Engineer: The target is proline dipeptidase PepQ from Mycoplasmoidales: MQLYEIKKSKFYSKVFEINSKAQVSKIIEDLKKQHKKASHICSAFVFRDDQGFLNSGYSDDKEPKGSAGLPLWNLISKHNLSNVLIVSIRYFGGVKLGKGPLMRAYLNSGKIALEAYLNN

The starting antibody Fv, numbered sequentially along each of its heavy (HC) and light (LC) chains: VH: QVQLVESGGGLVKPGGSLRLSCVSSGFNFSSYAMSWVRQAPGGGLEWVANIFYQTNLTYYVDSVKGRFTSSRDNTKNSLFLQLNSLRAEDTGIYYCTRVNDDTANWGQGTLVTVSS VL: DVVLTQSPLSLPVILGQPASISCRSSQSLESFDGIRYLNWFQQRPGQSPRRLIYKVSNRDSGVPERFSGSGSGTDFTLEISRVEAEDVGIYYCMQNLFLQVTFGQGTKVEIK

Folding the sequences together gives this model.
């Protein structure tokens, strides 16, 4: 996983290749088990299933609405991606971020993971 | 038995607006992503927009970003495309489509003409 | 953007003879799972486009067996084994691997 850190909060991120909602659910479930002390496990995805249906979604996981999942979705959209799940896992460091800085933090966390994925 | 029926096209001056509608039947509309595709005079096809069913997320081709807005009303099996700040190059037949591999359903299209 | 280049753009054909249309992609259309997202559409005069082929080689429901698709890498082909009069129209390749769906320029098929 890639690490982004700001104001004592740590954001761990990764891009996964997926083609089903079951895969998305399994990955998130496994990450919840691995990161029991994480404050938030946020995500965005898009894929075509085996019948060609486009599916998309995002999760803020108790972050303010649109502050985490939507920045990650915007990365997917900007880079014209498909069959991917971007996850960013936050460990709260005790310093609150305002909504704008929080959205930028999730965006920056997602960017680092995406750069690693595209260079692999 | 799948039907997609577009309407709302017409003649409009540059800078004007139109609202296109697509009414669907014969499938569970709320379970599918929908798309708008346009065909220029001369035959060129361009995918204009996707609208997803689960999150109301949308995706647009760069040439229409900021000018076109797609929406849906699942209770009315209806898909919409708001066309603003229209340009001559937006002239064409606009189709609504259901995006999947098993079926490629297209409506009959509605003509948008942008001319002074 | 993924650019699809069709060849030829105009294809005069003789009834009962084979015809072939080429589509070249500017980049791979293969996903991580090995599926290749290249499709072929037919548009008869005055009609909406109709899908013929999906995922390179699968015929859509109701498509005659004389239509077949093939390809590898970035090069794809639609073949009509024996052209019939109703095959007149414009044929498009299309990729839907990415969020932005793109089409080839079209190939106009006409008799003679």
């Amino acid at each position: 996983m890639q690490l982004y850190e700001i104001k004592k909060s740590k954001f761990y991120s990764k891009v996964f290749e997926i083609n089903s909602k079951a895969q998305v659910s399994k990955i998130i479930e496994d990450l919840k088990k691995q990161h029991k002390k994480a404050s938030h496990i946020c995500s965005a995805f898009v894929f075509r299933d085996d019948q060609g249906f486009l599916n998309s979604g995002y999760s803020d996981d108790k972050e303010p609405k649109g502050s985490a999942g939507l920045p990650l979705w915007n990365l997917i959209s900007k880079h014209n991606l498909s069959n991917v799940l971007i996850v960013s896992i936050r460990y709260f460091g005790g310093v609150k971020l305002g909504k704008g800085p929080l959205m930028r933090a999730y965006l920056n966390s997602g960017k680092i993971a995406l750069e690693a994925y595209l260079n692999n | 038995q799948v039907q997609l029926v577009e309407s709302g096209g017409g003649l409009v001056k540059p800078g004007g607006s139109l609202r296109l509608s697509c009414v669907s039947s014969g499938f569970n509309f709320s379970s599918y992503a929908m798309s708008w595709v346009r065909q220029a005079p001369g035959g060129g096809l361009e995918w204009v927009a996707n609208i997803f069913y689960q999150t109301n997320l949308t995706y647009y081709v760069d040439s229409v970003k900021g000018r076109f807005t797609s929406s849906r009303d699942n209770t009315k099996n209806s898909l919409f495309l708001q066309l603003n700040s229209l340009r001559a190059e937006d002239t064409g037949i606009y189709y609504c489509t259901r995006v999947n591999d098993d079926t490629a359903n297209w409506g009959q299209g509605t003509l948008v003409t942008v001319s002074s | 953007d993924v650019v699809l280049t069709q060849s030829p753009l105009s294809l005069p054909v003789i009834l009962g003879q084979p015809a072939s249309i080429s589509c070249r992609s500017s980049q791979s259309l293969e996903s991580f799972d090995g599926i290749r997202y290249l499709n072929w559409f037919q548009q008869r005069p005055g009609q909406s486009p109709r899908r013929l082929i999906y995922k390179v080689s699968n015929r859509d429901s109701g498509v005659p067996e004389r239509f077949s698709g093939s390809g590898s890498g970035t090069d794809f082909t639609l073949e009509i084994s024996r052209v019939e009069a109703e095959d007149v129209g414009i044929y498009y390749c299309m990729q839907n691997l990415f969020l932005q769906v793109t089409f080839g320029q079209g190939t106009k098929v006409e008799i003679k």

Analyst: All structures and binding changes here are computed, not measured.

Engineer: The first mutant combines HC Y59F and LC Y37L. These tyrosines lie against target Ser77 and Arg48, respectively. Does it weaken or strengthen binding?

Analyst: Neither; predicted binding is steady, so the starting design stays. Phe59 still meets Ser77, suggesting the hydroxyl is dispensable, while Leu37 makes no lasting contact.

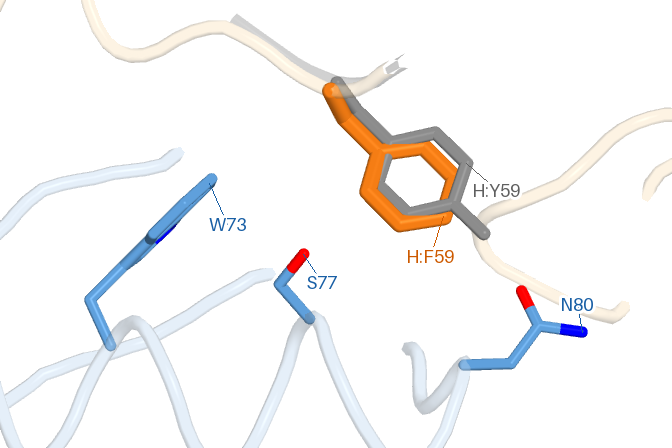
HC Y59F near target Trp73, Ser77 and Asn80, with the old side chain gray, the new one orange and target residues blue. These views use one predicted model apiece and draw its polar contacts as dashes; the description keeps to bonds found in a majority of the models.

Engineer: I'm thinking about HC F52L with HC D102N. Phe52, in CDR-H2, covers target Leu54, Ser56 and Trp73; Asp102, in CDR-H3, grazes target Gln51. Worth it?

Analyst: Not for binding; no change is expected, so neither is kept. Leu52 retains Leu54 and Trp73, perhaps standing in for the ring, and Asn102 has no stable contact.

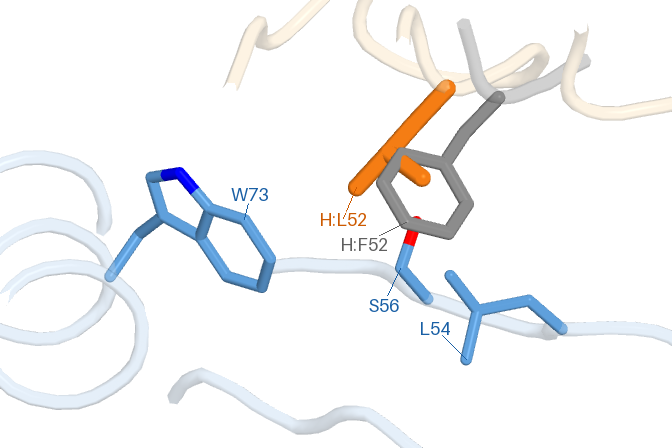
HC F52L beside target Leu54, Ser56 and Trp73.

Engineer: Is the effect of HC D102A alone, at that same marginal contact, positive, negative or null?

Analyst: Positive, by prediction, making this the best design so far. Ala102 forms a backbone-to-backbone hydrogen bond with target Gln51. A small, uncharged side chain may let the loop settle closer.

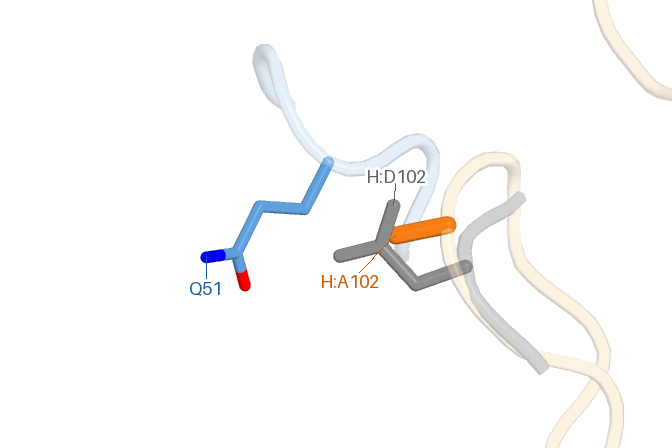
HC D102A beside target Gln51.

Engineer: Next door, HC Asp101 bonds backbone to backbone with target Gln51 and rests on Gly52. Is D101N stronger or weaker than the best design so far?

Analyst: Much weaker in the prediction, so it is dropped. Asn101 keeps Gly52 but loses the hydrogen bond. The two side chains are similar in shape, so the missing charge may matter.

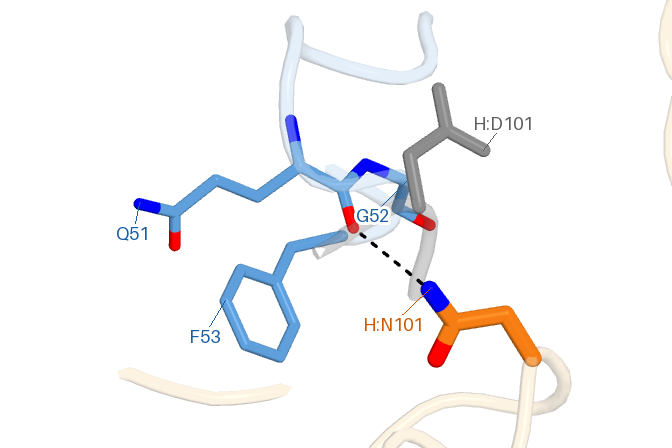
HC D101N near target Gln51, Gly52 and Phe53, with the old binder laid onto the new pose.

Engineer: Gain, loss or no change from HC Q54N, HC T58V and LC F98K? Gln54 has no regular contact, Thr58 brushes target Trp73, and Phe98's backbone bonds to target Arg48.

Analyst: A predicted gain, and all three carry forward. Lys98, in CDR-L3, keeps that bond and adds packing on target Asn80, a polar neighbor that may suit it. Asn54 and Val58 only skim target Ser56 and Trp73. This mutant alone cannot apportion credit.

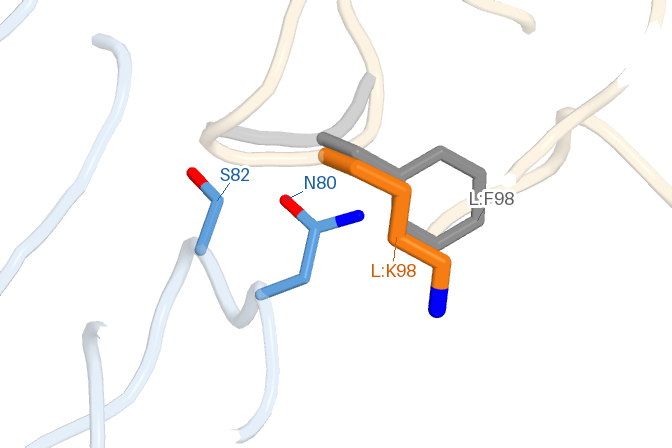
LC F98K beside target Asn80 and Ser82.

Engineer: HC Leu57 sits on target Tyr58 and Trp73, and LC Leu97 hardly reaches target Ser82. Does HC L57I with LC L97Y weaken or strengthen binding?

Analyst: It weakens predicted binding, so both are discarded. Ile57 trades Tyr58 for target Leu70, Tyr97 adds nothing, and LC Phe32 loses target Asn83. Isoleucine's branching may fit less well, though either swap could be responsible.

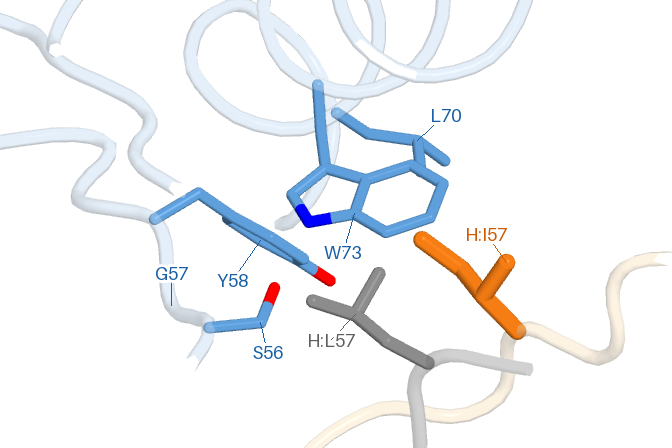
HC L57I among target Tyr58, Leu70 and Trp73.

Engineer: HC Asp101 now leans on target Phe53. Is D101E worth it?

Analyst: Not for binding; no change is expected, and Asp stays. Glu101 packs on target Gln51 and Gly52, with a backbone bond to Gln51. That fits the idea that charge matters more than length here.

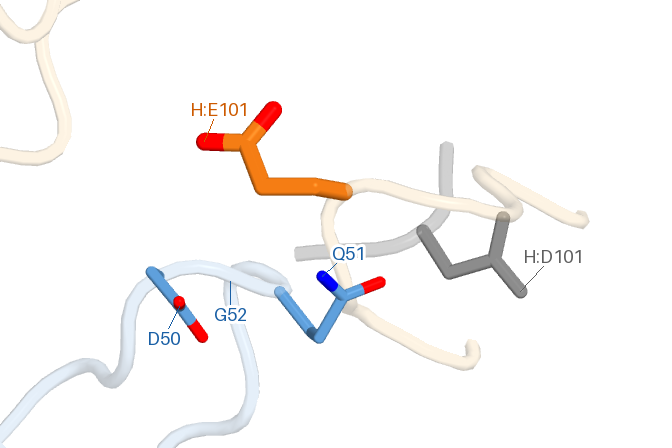
HC D101E near target Asp50, Gln51 and Gly52, with the old binder laid onto the new pose.

Engineer: Now HC N100H, LC N96D and LC L99Q. Both asparagines hydrogen-bond to target Arg48. Leu99 nestles against target Leu54, Ser77 and Asn80. Positive, negative or null?

Analyst: Strongly negative in the prediction, so none is kept. No reliable binding arrangement emerges to show new contacts. Crowding by histidine or burial of a polar glutamine could contribute, but the swaps cannot be separated.

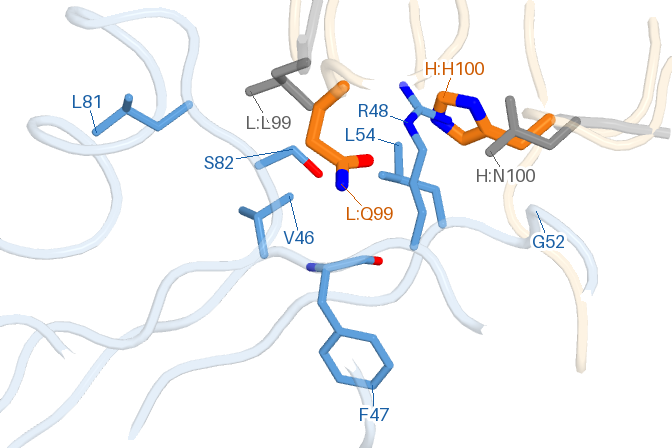
LC L99Q and HC N100H near target Arg48, Gly52 and Leu54, with the mutant laid onto the earlier pose.

Engineer: LC Phe32, in CDR-L1, spans target Glu17, Ile18, Asn19 and Asn83. Is F32I a stronger binder or a weaker one?

Analyst: A far weaker one, as modelled, and it is dropped. The antibody has no convincing placement. Hydrophobicity alone seems insufficient; this patch probably needs a broad, flat ring.

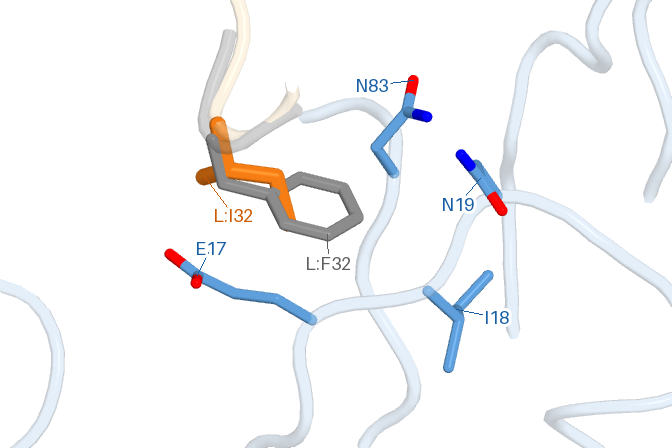
LC F32I near target Glu17, Ile18, Asn19 and Asn83.

Engineer: Gain, loss or no change from LC F32H on that same patch?

Analyst: A predicted loss, though a milder one, so Phe stays. The antibody shifts, and His32 meets target Asn80, Leu81 and Ser82 instead. Hydrogen bonds to target Asn55 and Asn83 disappear. A smaller, polar ring apparently cannot hold the original site.

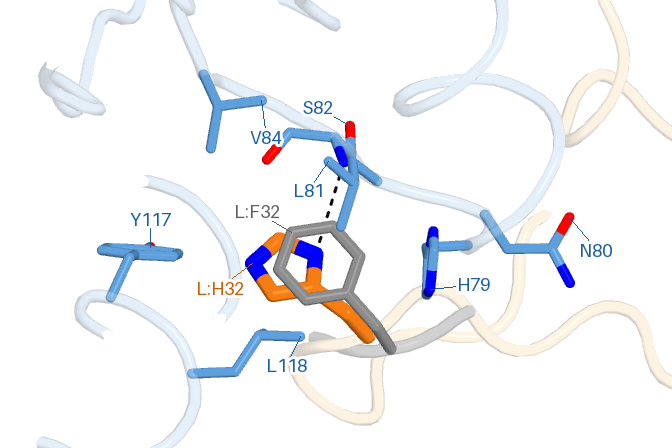
LC F32H near target Asn80, Leu81 and Ser82, with the old binder laid onto the new pose.

Engineer: LC Lys98 bonds through its backbone to target Arg48 and packs on Asn80. Does reverting it, K98F, weaken or strengthen binding?

Analyst: It weakens predicted binding, so Lys stays. Phe98 only brushes target Arg48, Asn80 and Ser82. This suggests the flexible lysine contributed to the earlier three-swap gain.

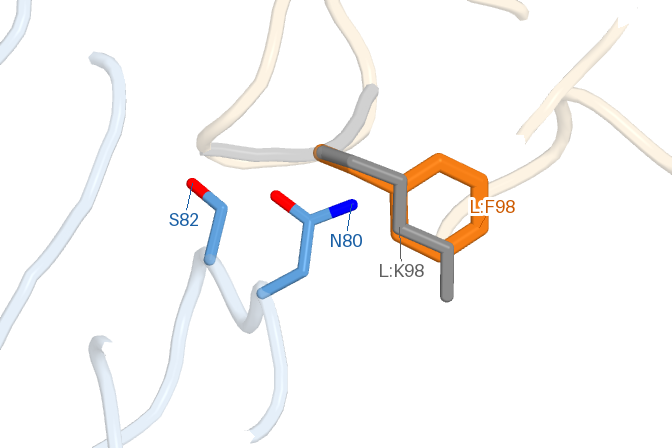
LC K98F beside target Asn80 and Ser82.

Engineer: Consider LC K55R with LC L99P. Lys55, in CDR-L2, bonds to target Asp50's backbone. Leu99 has its packing on target Leu54, Ser77 and Asn80, plus a backbone bond to Asn80. Worth it?

Analyst: Probably not; binding is predicted to fall sharply, and both are dropped. No dependable complex appears. Proline lacks a backbone NH and could distort CDR-L3, although Arg55 may share the blame.

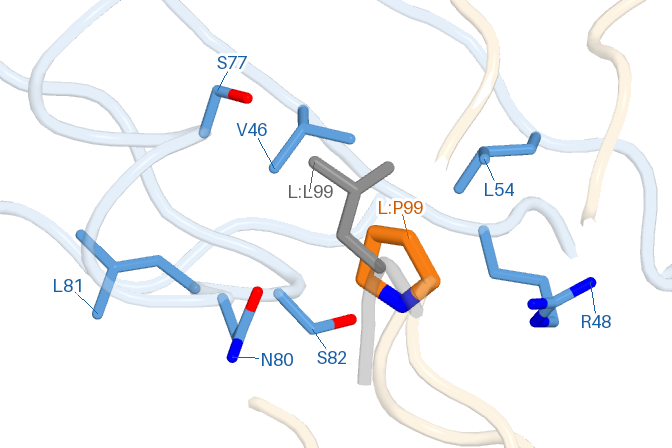
LC L99P near target Arg48, Leu54, Ser77 and Asn80.

Engineer: LC Tyr37 and LC Asn96 both pack on target Arg48, and Asn96 adds a backbone bond. Is Y37I with N96D positive, negative or null?

Analyst: Null, by prediction, so neither is kept. Asp96 adds a salt bridge to Arg48 while Ile37 loses contact, and these may cancel. Asp96 looks less likely to have caused the earlier collapse alone.

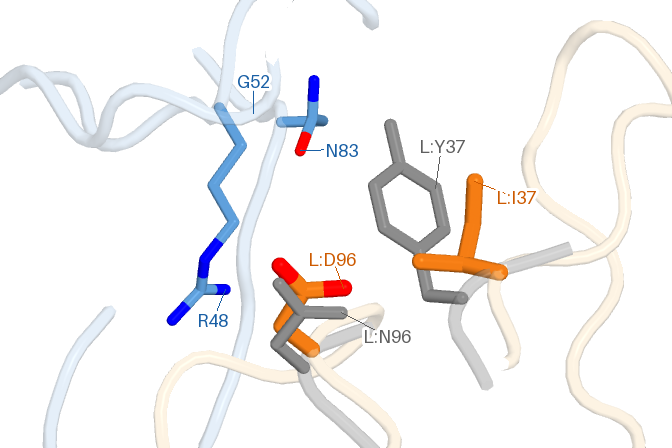
LC N96D and LC Y37I near target Arg48, Gly52 and Asn83.

Engineer: HC Phe52 still covers target Leu54, Ser56 and Trp73, and LC Leu97 grazes target Ser82. Is HC F52D with LC L97R stronger or weaker?

Analyst: Stronger, as modelled, and it becomes the best design so far. Asp52 exchanges its packing for a hydrogen bond to Ser56, while Arg97 bonds to Ser82's backbone. LC Leu99 also gains a backbone bond to target Arg48. Either new polar side chain could be helping.

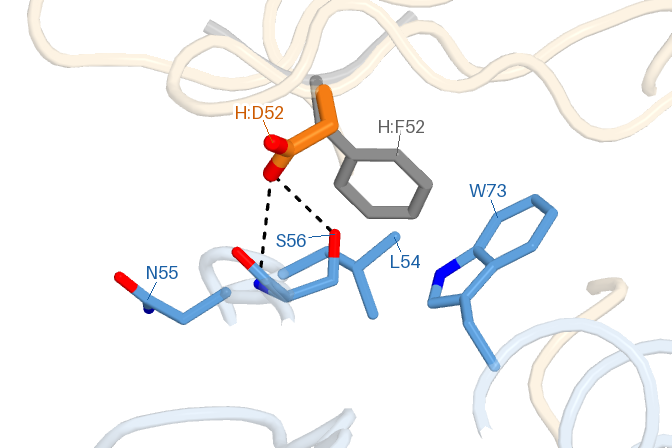
HC F52D beside target Leu54, Asn55, Ser56 and Trp73.

Engineer: Gain, loss or no change from HC A33S, V99D and D101N? Ala33 skims target Leu54, Val99 skims target Arg48, Gly52 and Phe53, and Asp101 rests on Phe53.

Analyst: No predicted change, so none carries forward. Ser33 still skims Leu54, Asp99 packs on Phe53, and Asn101 loses contact. Since D101N alone was so costly, Asp99 may replace the loop's missing charge, though the background design also differs.

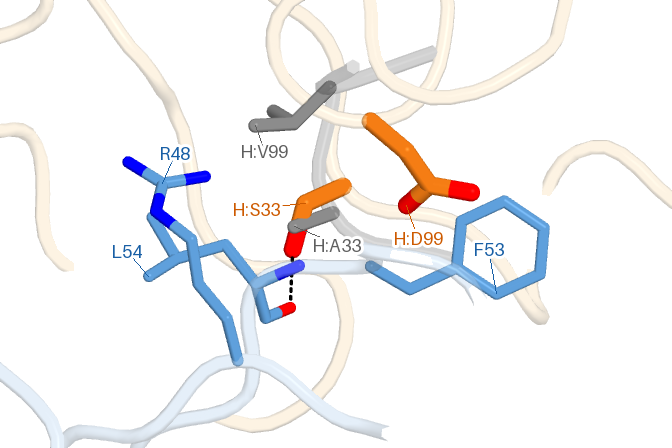
HC V99D and HC A33S near target Arg48, Phe53 and Leu54.

Engineer: Does HC D52R, replacing the aspartate bonded to target Ser56, weaken or strengthen binding?

Analyst: It greatly weakens predicted binding and is dropped. No credible docking remains. Arginine's length and positive charge probably suit this site poorly.

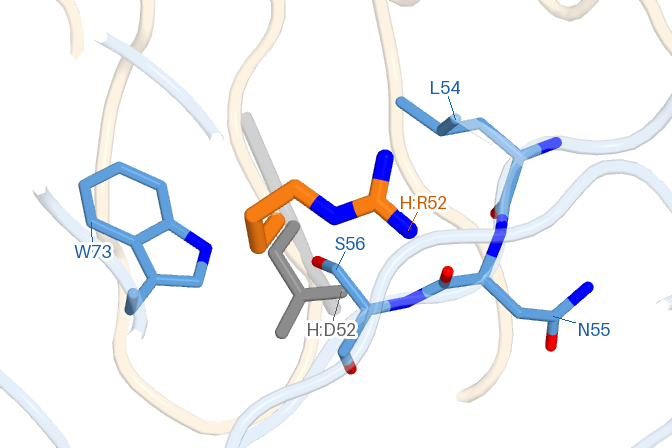
HC D52R near target Leu54, Ser56 and Trp73, with the mutant laid onto the earlier pose.

Engineer: What about turning that same Ser56 partner back to phenylalanine, HC D52F? Worth it?

Analyst: Not for binding; no change is expected, so Asp stays. Phe52 packs on target Leu54, Asn55, Ser56 and Trp73, apparently matching the hydrogen bond's value. That points to LC Arg97 as the likelier source of the paired gain.

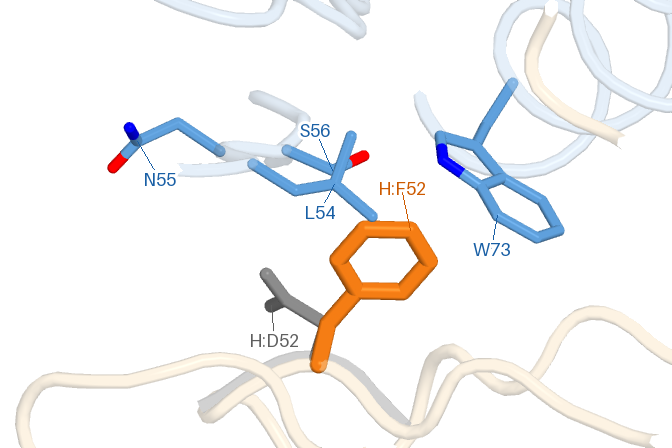
HC D52F beside target Leu54, Asn55, Ser56 and Trp73.

Engineer: Which design is best overall?

Analyst: The one carrying HC F52D, Q54N, T58V and D102A with LC L97R and F98K. It has a confidently modelled interface and is predicted to bind far better than the start: VH: QVQLVESGGGLVKPGGSLRLSCVSSGFNFSSYAMSWVRQAPGGGLEWVANIDYNTNLVYYVDSVKGRFTSSRDNTKNSLFLQLNSLRAEDTGIYYCTRVNDATANWGQGTLVTVSS VL: DVVLTQSPLSLPVILGQPASISCRSSQSLESFDGIRYLNWFQQRPGQSPRRLIYKVSNRDSGVPERFSGSGSGTDFTLEISRVEAEDVGIYYCMQNRKLQVTFGQGTKVEIK

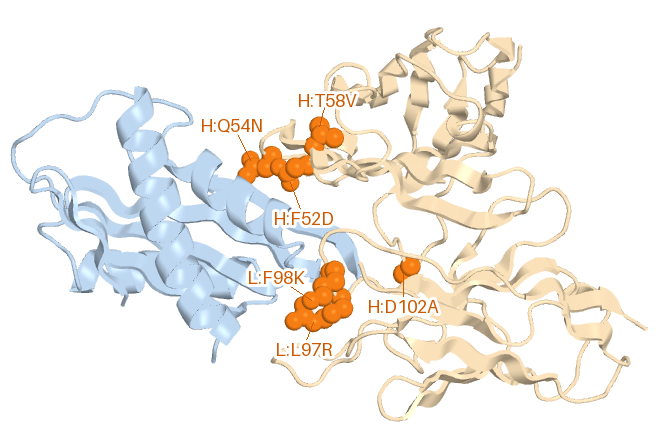
The final complex, with the target pale blue, the binder pale orange and changed side chains as orange spheres.

Engineer: So what does this target want from a binder?

Analyst: The predictions favor phenylalanine at LC 32, over target Glu17 to Asn19 and Asn83. In CDR-L3 they favor long, basic side chains at 97 and 98, near target Ser82 and Asn80, and backbone bonds to target Arg48 and Asn80. Leucine looks safest at LC 99 and HC 57, though both were only changed alongside other swaps.

In CDR-H3, beside target Gln51 to Phe53, they favor a small residue at 102 and an acid at or near 101. HC 52 accepts either hydrophobic packing or an aspartate bonded to target Ser56.

They disfavor arginine at HC 52, isoleucine or histidine at LC 32, neutralizing HC Asp101 alone, and probably glutamine or proline at LC 99.